Side-chain swaps in an antibody Fv against a Desulforamulus transcriptional regulator

The target is a transcriptional regulator from Desulforamulus, or possibly one domain of it. The site spans helices, loops and strands, and mixes hydrophobic surface with charged side chains and exposed backbone.

Target sequence: MDEKEQLYVNLMMDHLPEDCEVIALKKQGYLTENMQFTQKAHQYVEDFLASKKEAVFLAIIELGPEARKSSIMKYAGIKQMGVLADVVNRLVVEGKVKKENGKFYILA

Starting Fv: VH: QVQLVQSGAEVKKPGSSVKVSCKVSGGSLYVNAINWVRQAPGQGLEWMGRINLMLGLINYAQKFQGRVTITADESTSTAYMELSSLRSEDTAVYYCARIFGFDALDIWGQGTMVTVSS VL: DIQMTQSPSSLSASVGDRVTITCQASQDIYDDLNWYQHKPGKAPNLLISDATHLHTGVPSRFSGSGSGTHFTFTISSLQPEDIATYYCQHGDDNGTITFGQGTKLEIK

Backbone model:
Amino acid sequence: MDEKEQLYVNLMMDHLPEDCEVIALKKQGYLTENMQFTQKAHQYVEDFLASKKEAVFLAIIELGPEARKSSIMKYAGIKQMGVLADVVNRLVVEGKVKKENGKFYILA
Amino acid sequence: QVQLVQSGAEVKKPGSSVKVSCKVSGGSLYVNAINWVRQAPGQGLEWMGRINLMLGLINYAQKFQGRVTITADESTSTAYMELSSLRSEDTAVYYCARIFGFDALDIWGQGTMVTVSS
Amino acid sequence: DIQMTQSPSSLSASVGDRVTITCQASQDIYDDLNWYQHKPGKAPNLLISDATHLHTGVPSRFSGSGSGTHFTFTISSLQPEDIATYYCQHGDDNGTITFGQGTKLEIK
């Protein structure tokens, strides 16, 4: 898993981070002492998800609606299901993808 | 180590409201979409709703639409579920839980017993 | 709305037995099905995600299979601590979460 995805996963707490990882996130300016996201963290999350949207969108086009989530992840270069979910959820909210009966469809 | 810590047990009269809290400890509320699930005595699990601050979405189960309000306070990392117009049938253990992946619930609060009786 | 129907509603088995529980979805949900264990006085515990994925820290005697409308949850060798009610669960296209009615497992 690359360093950018690992940082994202740590911020999202998908891989329940160790106390030392939390301390590092606070020291790096991503979390406040009260565990709130700083503006730096918000921007990192938005930039990271934006960087994955095109790859996921293309994966859904190329693989079609019958593709397993793991196949979409492999095609898009994503290692964690939480990353795929966050990207797909954004594409759905933006009206670019529809989720129907466990499958993902492109909306023009 | 993310944990969900809920407020204590409550005893309420019919017609009143209850507000249960769920504090996200060891993590950020912003990224931990919080769901509310209840279980009445002798019954199964029943989903009530969810708040996702990162997407700016709040969803309610149709059964509770109009009676349930889910809110969040990011400054205290706490989500709230308020159920109004309580009836004896609302006697249940109320849980908060976070989303893992698309729709699984991997971390649960300890539960809050709400008893509605005269 | 998608309905989840579990079979059986309850069962008794001996320590060491192979236990099988099924979940039927009213529509094709591909692999979007999760399994939980719920013991009295405790919060539910996620066992299986996406039909077949064993969640971190869950003993290997638990497994899941199936896709489409028919799903199976198996305990390969029942242990005394497995006394619980088991639930299947799906999240639909609108973000609504639905649980099956539950299967109560008892030890003879």

All structures and binding effects here are predictions, and nothing has been measured. Numbering is sequential along each chain, with no antibody scheme applied. Binder residues carry VH or VL, and unprefixed residues belong to the target.

In the starting model, VH F102 in CDR-H3 sits among K69, M81, L84, A85, V88 and F104. Other VH residues reach M12, M13, F37, H42 and N89, while VL aspartates pair with R68, K69 and K99. Each step makes a swap in the template, the best design so far, and is judged against it.

Step 1 is VH F102Y, and predicted binding is greatly reduced. The phenylalanine occupies a largely hydrophobic pocket, whereas the tyrosine variant has no reliable pose. The added hydroxyl may be costly to bury or too large to fit, but the uncertain model cannot settle this.

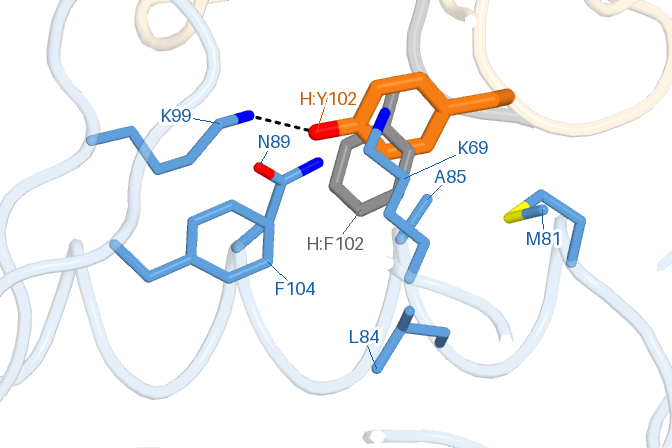
VH F102Y near K69, M81, L84, A85 and F104, with the old side chain gray, the new one orange and target residues blue. Throughout, dashed lines are the polar contacts of just the one model drawn; only those that persist from model to model count as bonds in the text.

Step 2, VH Y30M in CDR-H1, underperforms in silico. Tyrosine rests against F37 and H42, while methionine meets M12 in a shifted pose. Some contacts form elsewhere, but VH S28 leaves F37 and VH V31 leaves both M12 and F37. The aromatic ring probably helps seat this loop.

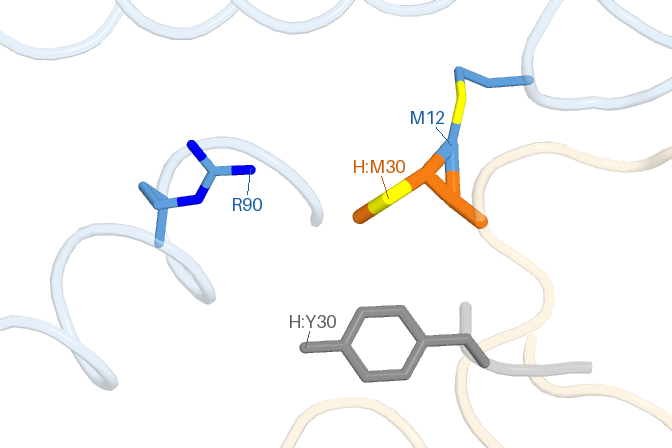
VH Y30M with M12 and R90, the old binder overlaid on the new pose.

Step 3 tries VH F102L, which is expected to be a much weaker binder. Leucine keeps the hydrophobic character of the pocket residue, yet the complex can no longer be modelled with confidence. Taken with the tyrosine result, this suggests that the pocket needs the size and flat shape of a ring without a polar tip.

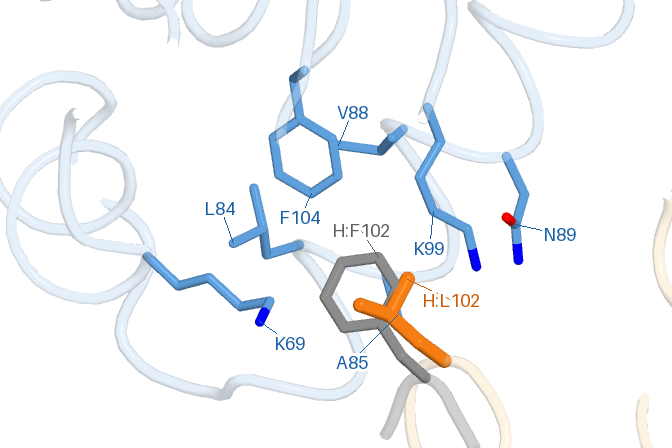
VH F102L with K69, L84, A85, V88 and F104.

Step 4 makes VH S28D in CDR-H1, and predicted binding is improved. Serine only lies against F37. Aspartate keeps that contact, reaches Q36 and hydrogen bonds to the F37 backbone, and the neighbouring VH G27 backbone gains a hydrogen bond to Q36. A carboxylate is a good acceptor for a backbone NH, and it plausibly fastens the two loops together. The swap enters the template.

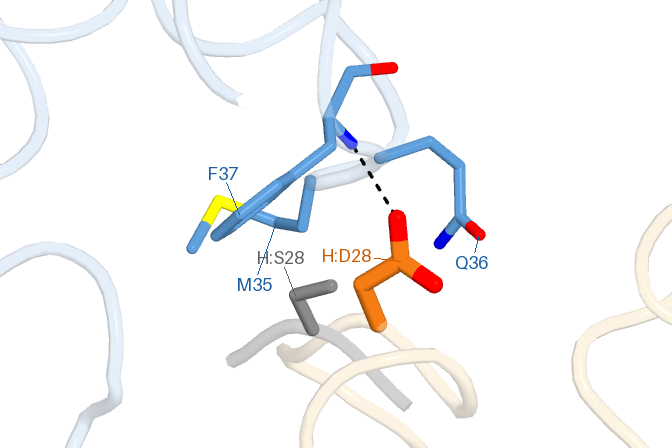
VH S28D beside M35, Q36 and F37.

In step 5, VH F100Y in CDR-H3 leaves predicted binding essentially unchanged. Phenylalanine only grazes D14, and tyrosine makes fuller contact with it. Covering more of a charged residue apparently adds little, and the template keeps phenylalanine.

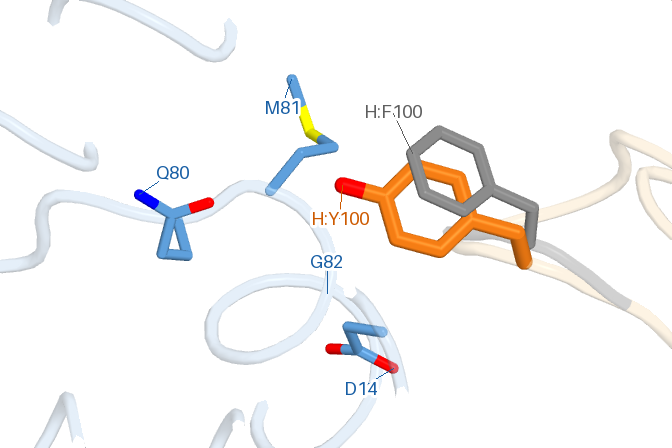
VH F100Y with D14, Q80, M81 and G82.

Step 6, VL Y30N in CDR-L1, outperforms the template in silico. Tyrosine touches G102 and hydrogen bonds to the E66 backbone. Asparagine still touches G102, but bonds to the backbones of A67 and G102. Its short amide can both donate and accept, which seems to suit bridging these target loops. Elsewhere VH F102 gains contact with K99, and VL D28 comes close to the like-charged E66, a possible cost that does not cancel the gain. The swap is carried forward alongside VH S28D.

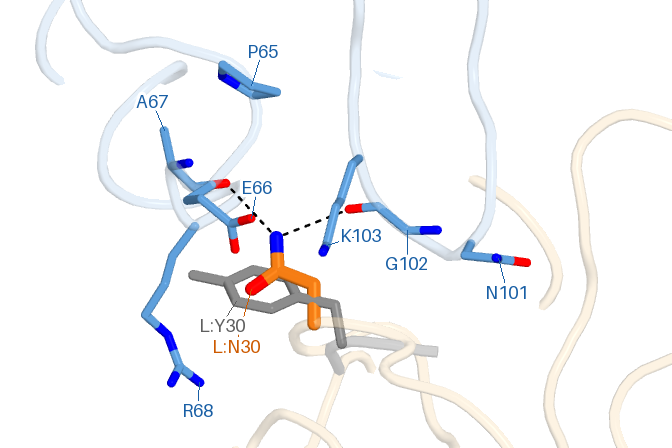
VL Y30N among E66, A67, R68, N101 and G102.

With VL D50S in CDR-L2, step 7 reduces predicted binding. Aspartate lies against K69 and forms a salt bridge with it, while the shorter, neutral serine holds no lasting contact with the target. A salt bridge appears between VH D103 and K99, but it seems not to replace the lost pairing at K69.

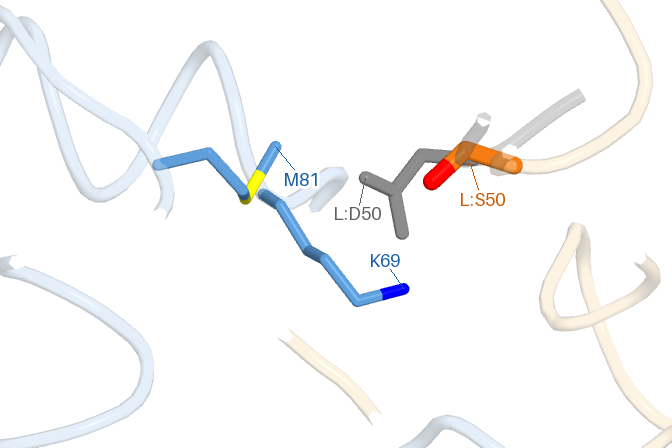
VL D50S with K69 and M81.

Step 8 introduces VL T56E in CDR-L2 and performs about as well as the template in silico. Threonine is just within reach of H15, and glutamate contacts it and forms a hydrogen bond. At the rim of an interface, such a bond may be worth little more than the bonds to water it replaces. The swap is not kept.

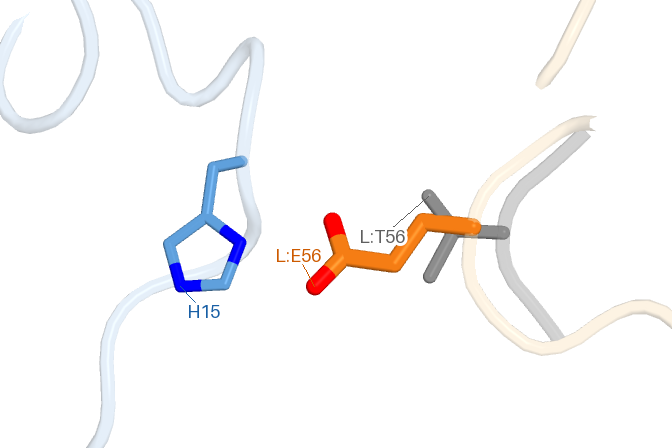
VL T56E beside H15.

Step 9, VH L55N in CDR-H2, is expected to give a weaker binder. Leucine leans on N89, whereas asparagine finds no stable partner. The pose shifts, VH G27 and VH D28 lose Q36, and VH V2 loses M13, although VH Y30 picks up M12 and M13. The nonpolar leucine may help set the orientation of VH, even though its partner is polar.

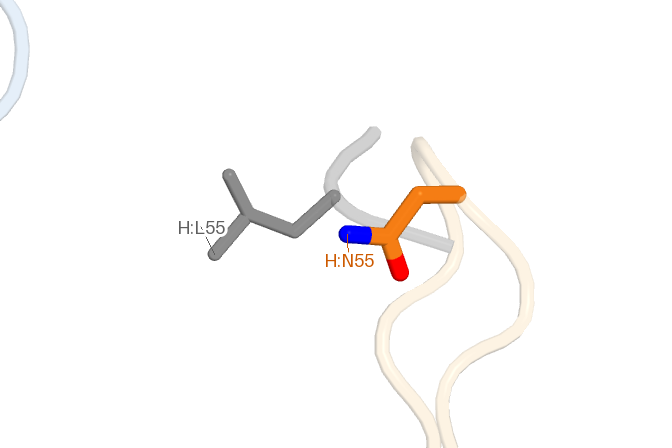
VH L55N, with the old binder overlaid on the new pose and no target residue near enough to draw.

Step 10 is VL D32Y in CDR-L1, which underperforms by a wide margin in silico. Aspartate forms salt bridges with both K69 and K99. Tyrosine trades them for packing against K69, G102 and F104, while VH F102 loses K99 and VL N30 loses its bond to A67. The likely lesson is that added surface, here and elsewhere, cannot substitute for a negative charge between these lysines.

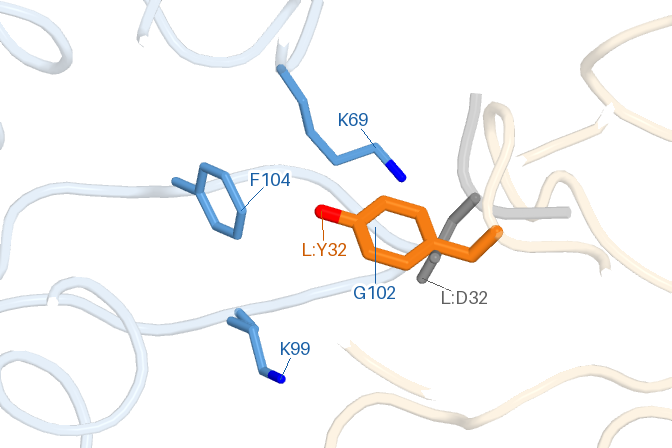
VL D32Y with K69, K99, G102 and F104.

Step 11 tests VH G101N in CDR-H3, and predicted binding stays about level. Glycine skims M81, G82 and A85, while asparagine rests on M81 and hydrogen bonds to the G82 backbone. There is evidently room for a side chain, but the contacts do not explain why it brings no benefit. Glycine stays.

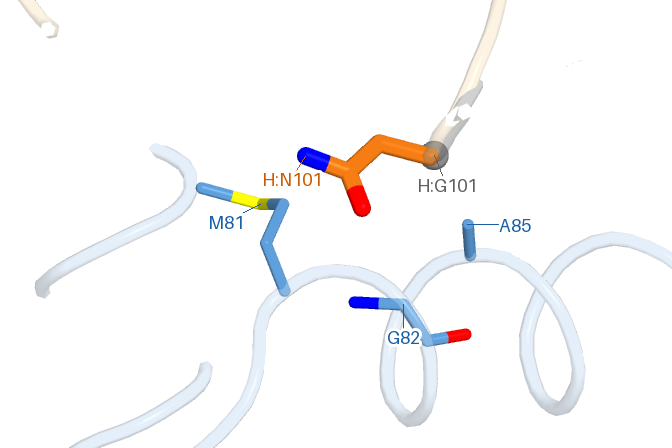
VH G101N with M81, G82 and A85.

In step 12, VL D31W in CDR-L1 is expected to bind about as well as the template. Tryptophan keeps the contact with R68 but gives up the aspartate's salt bridge and backbone hydrogen bond to K69, and VL N30 loses its bond to A67. Meanwhile R68 gains a salt bridge with VL D50 and hydrogen bonds with VL T52 and the VL D50 backbone. The losses and gains may roughly cancel. The template retains aspartate.

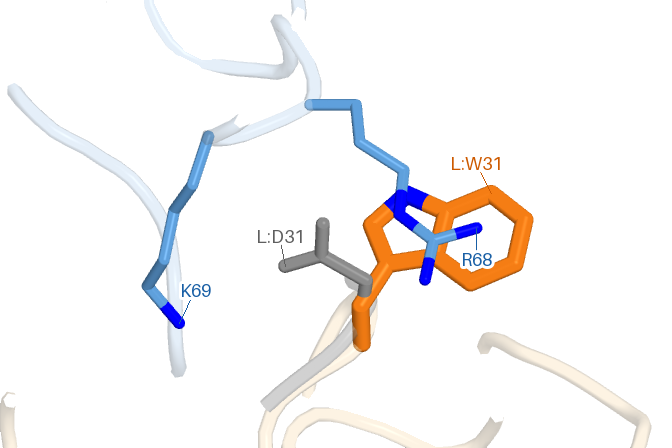
VL D31W with R68 and K69.

Step 13 makes VH G27F in CDR-H1, and predicted binding is sharply reduced. The glycine backbone bonds to Q36, but phenylalanine makes no persistent target contact. VH D28 also loses Q36 and its bond to the F37 backbone, and VH Y30 loses H42. The bulky residue probably disturbs a loop shape that glycine allows, at a cost that new VL contacts do not cover.

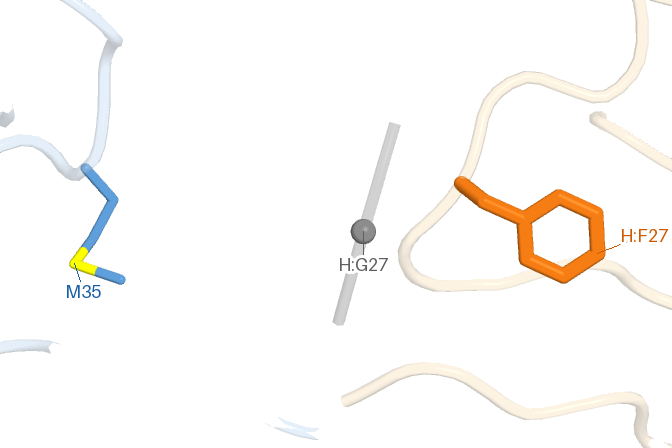
VH G27F near M35.

Step 14, VH D28S, restores the starting residue and underperforms in silico. The aspartate's contacts with Q36 and F37 disappear, as does the bond from VH G27 to Q36, and serine merely brushes M35. This mirrors step 4 and indicates that the aspartate still contributes with VL N30 present.

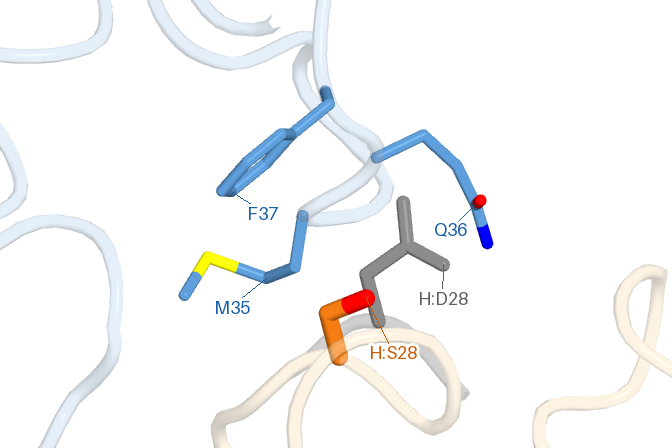
VH D28S with M35, Q36 and F37.

Step 15 tries VH R98T at the base of CDR-H3, which is expected to be a far weaker binder. Arginine hydrogen bonds to the M13 backbone, and the much shorter threonine does not stay in touch with the target. Reach probably matters. Arginine here may also support the loop's shape, though the contacts do not show that.

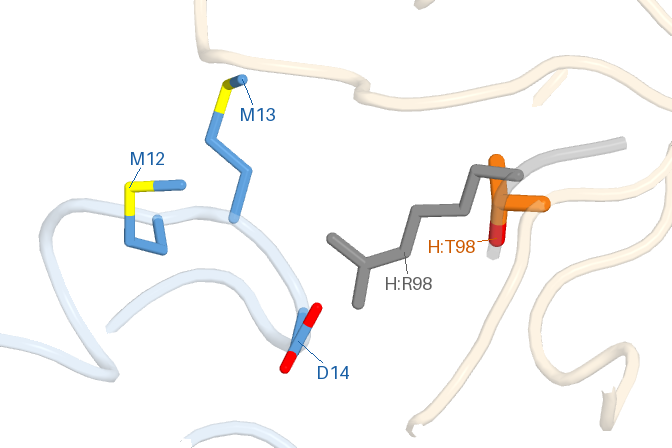
VH R98T with M12, M13 and D14.

The best design overall is the template from step 6, VH S28D/VL Y30N. Its predicted binding is greatly improved over the start, and its interface is modelled with confidence.

Final Fv: VH: QVQLVQSGAEVKKPGSSVKVSCKVSGGDLYVNAINWVRQAPGQGLEWMGRINLMLGLINYAQKFQGRVTITADESTSTAYMELSSLRSEDTAVYYCARIFGFDALDIWGQGTMVTVSS VL: DIQMTQSPSSLSASVGDRVTITCQASQDINDDLNWYQHKPGKAPNLLISDATHLHTGVPSRFSGSGSGTHFTFTISSLQPEDIATYYCQHGDDNGTITFGQGTKLEIK

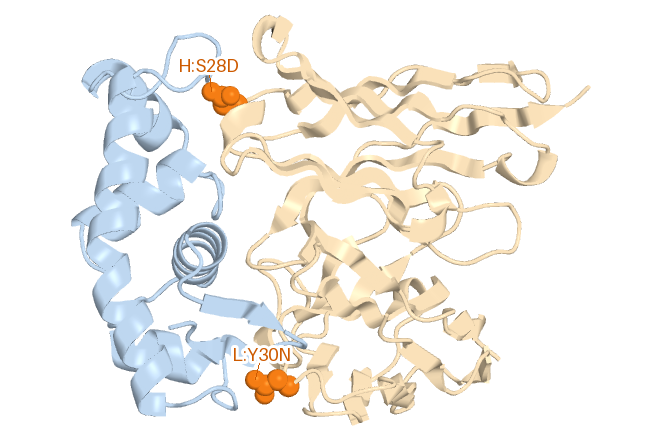
The whole final complex, with the target pale blue, the binder pale orange and the changed side chains, VH D28 and VL N30, as orange spheres.

For this target, the predictions favor phenylalanine at VH 102, in the pocket lined by M81, L84, A85, V88 and F104. Beside it they favor aspartates at VL 32, pairing with K69 and K99, and at VL 50, pairing with K69. Exposed target backbone is best met by polar side chains of suitable reach: aspartate at VH 28 for F37, asparagine at VL 30 for A67 and G102, and arginine at VH 98 for M13. Glycine at VH 27, tyrosine at VH 30 and leucine at VH 55 appear to keep VH seated.

The predictions argue against even conservative swaps in the pocket, against removing the charge at VL 32 or VL 50, against shortening VH 98 and against bulk at VH 27. The swaps tried at VH 100, VH 101, VL 31 and VL 56 are tolerated without gain, so a new contact alone is no assurance of stronger predicted binding.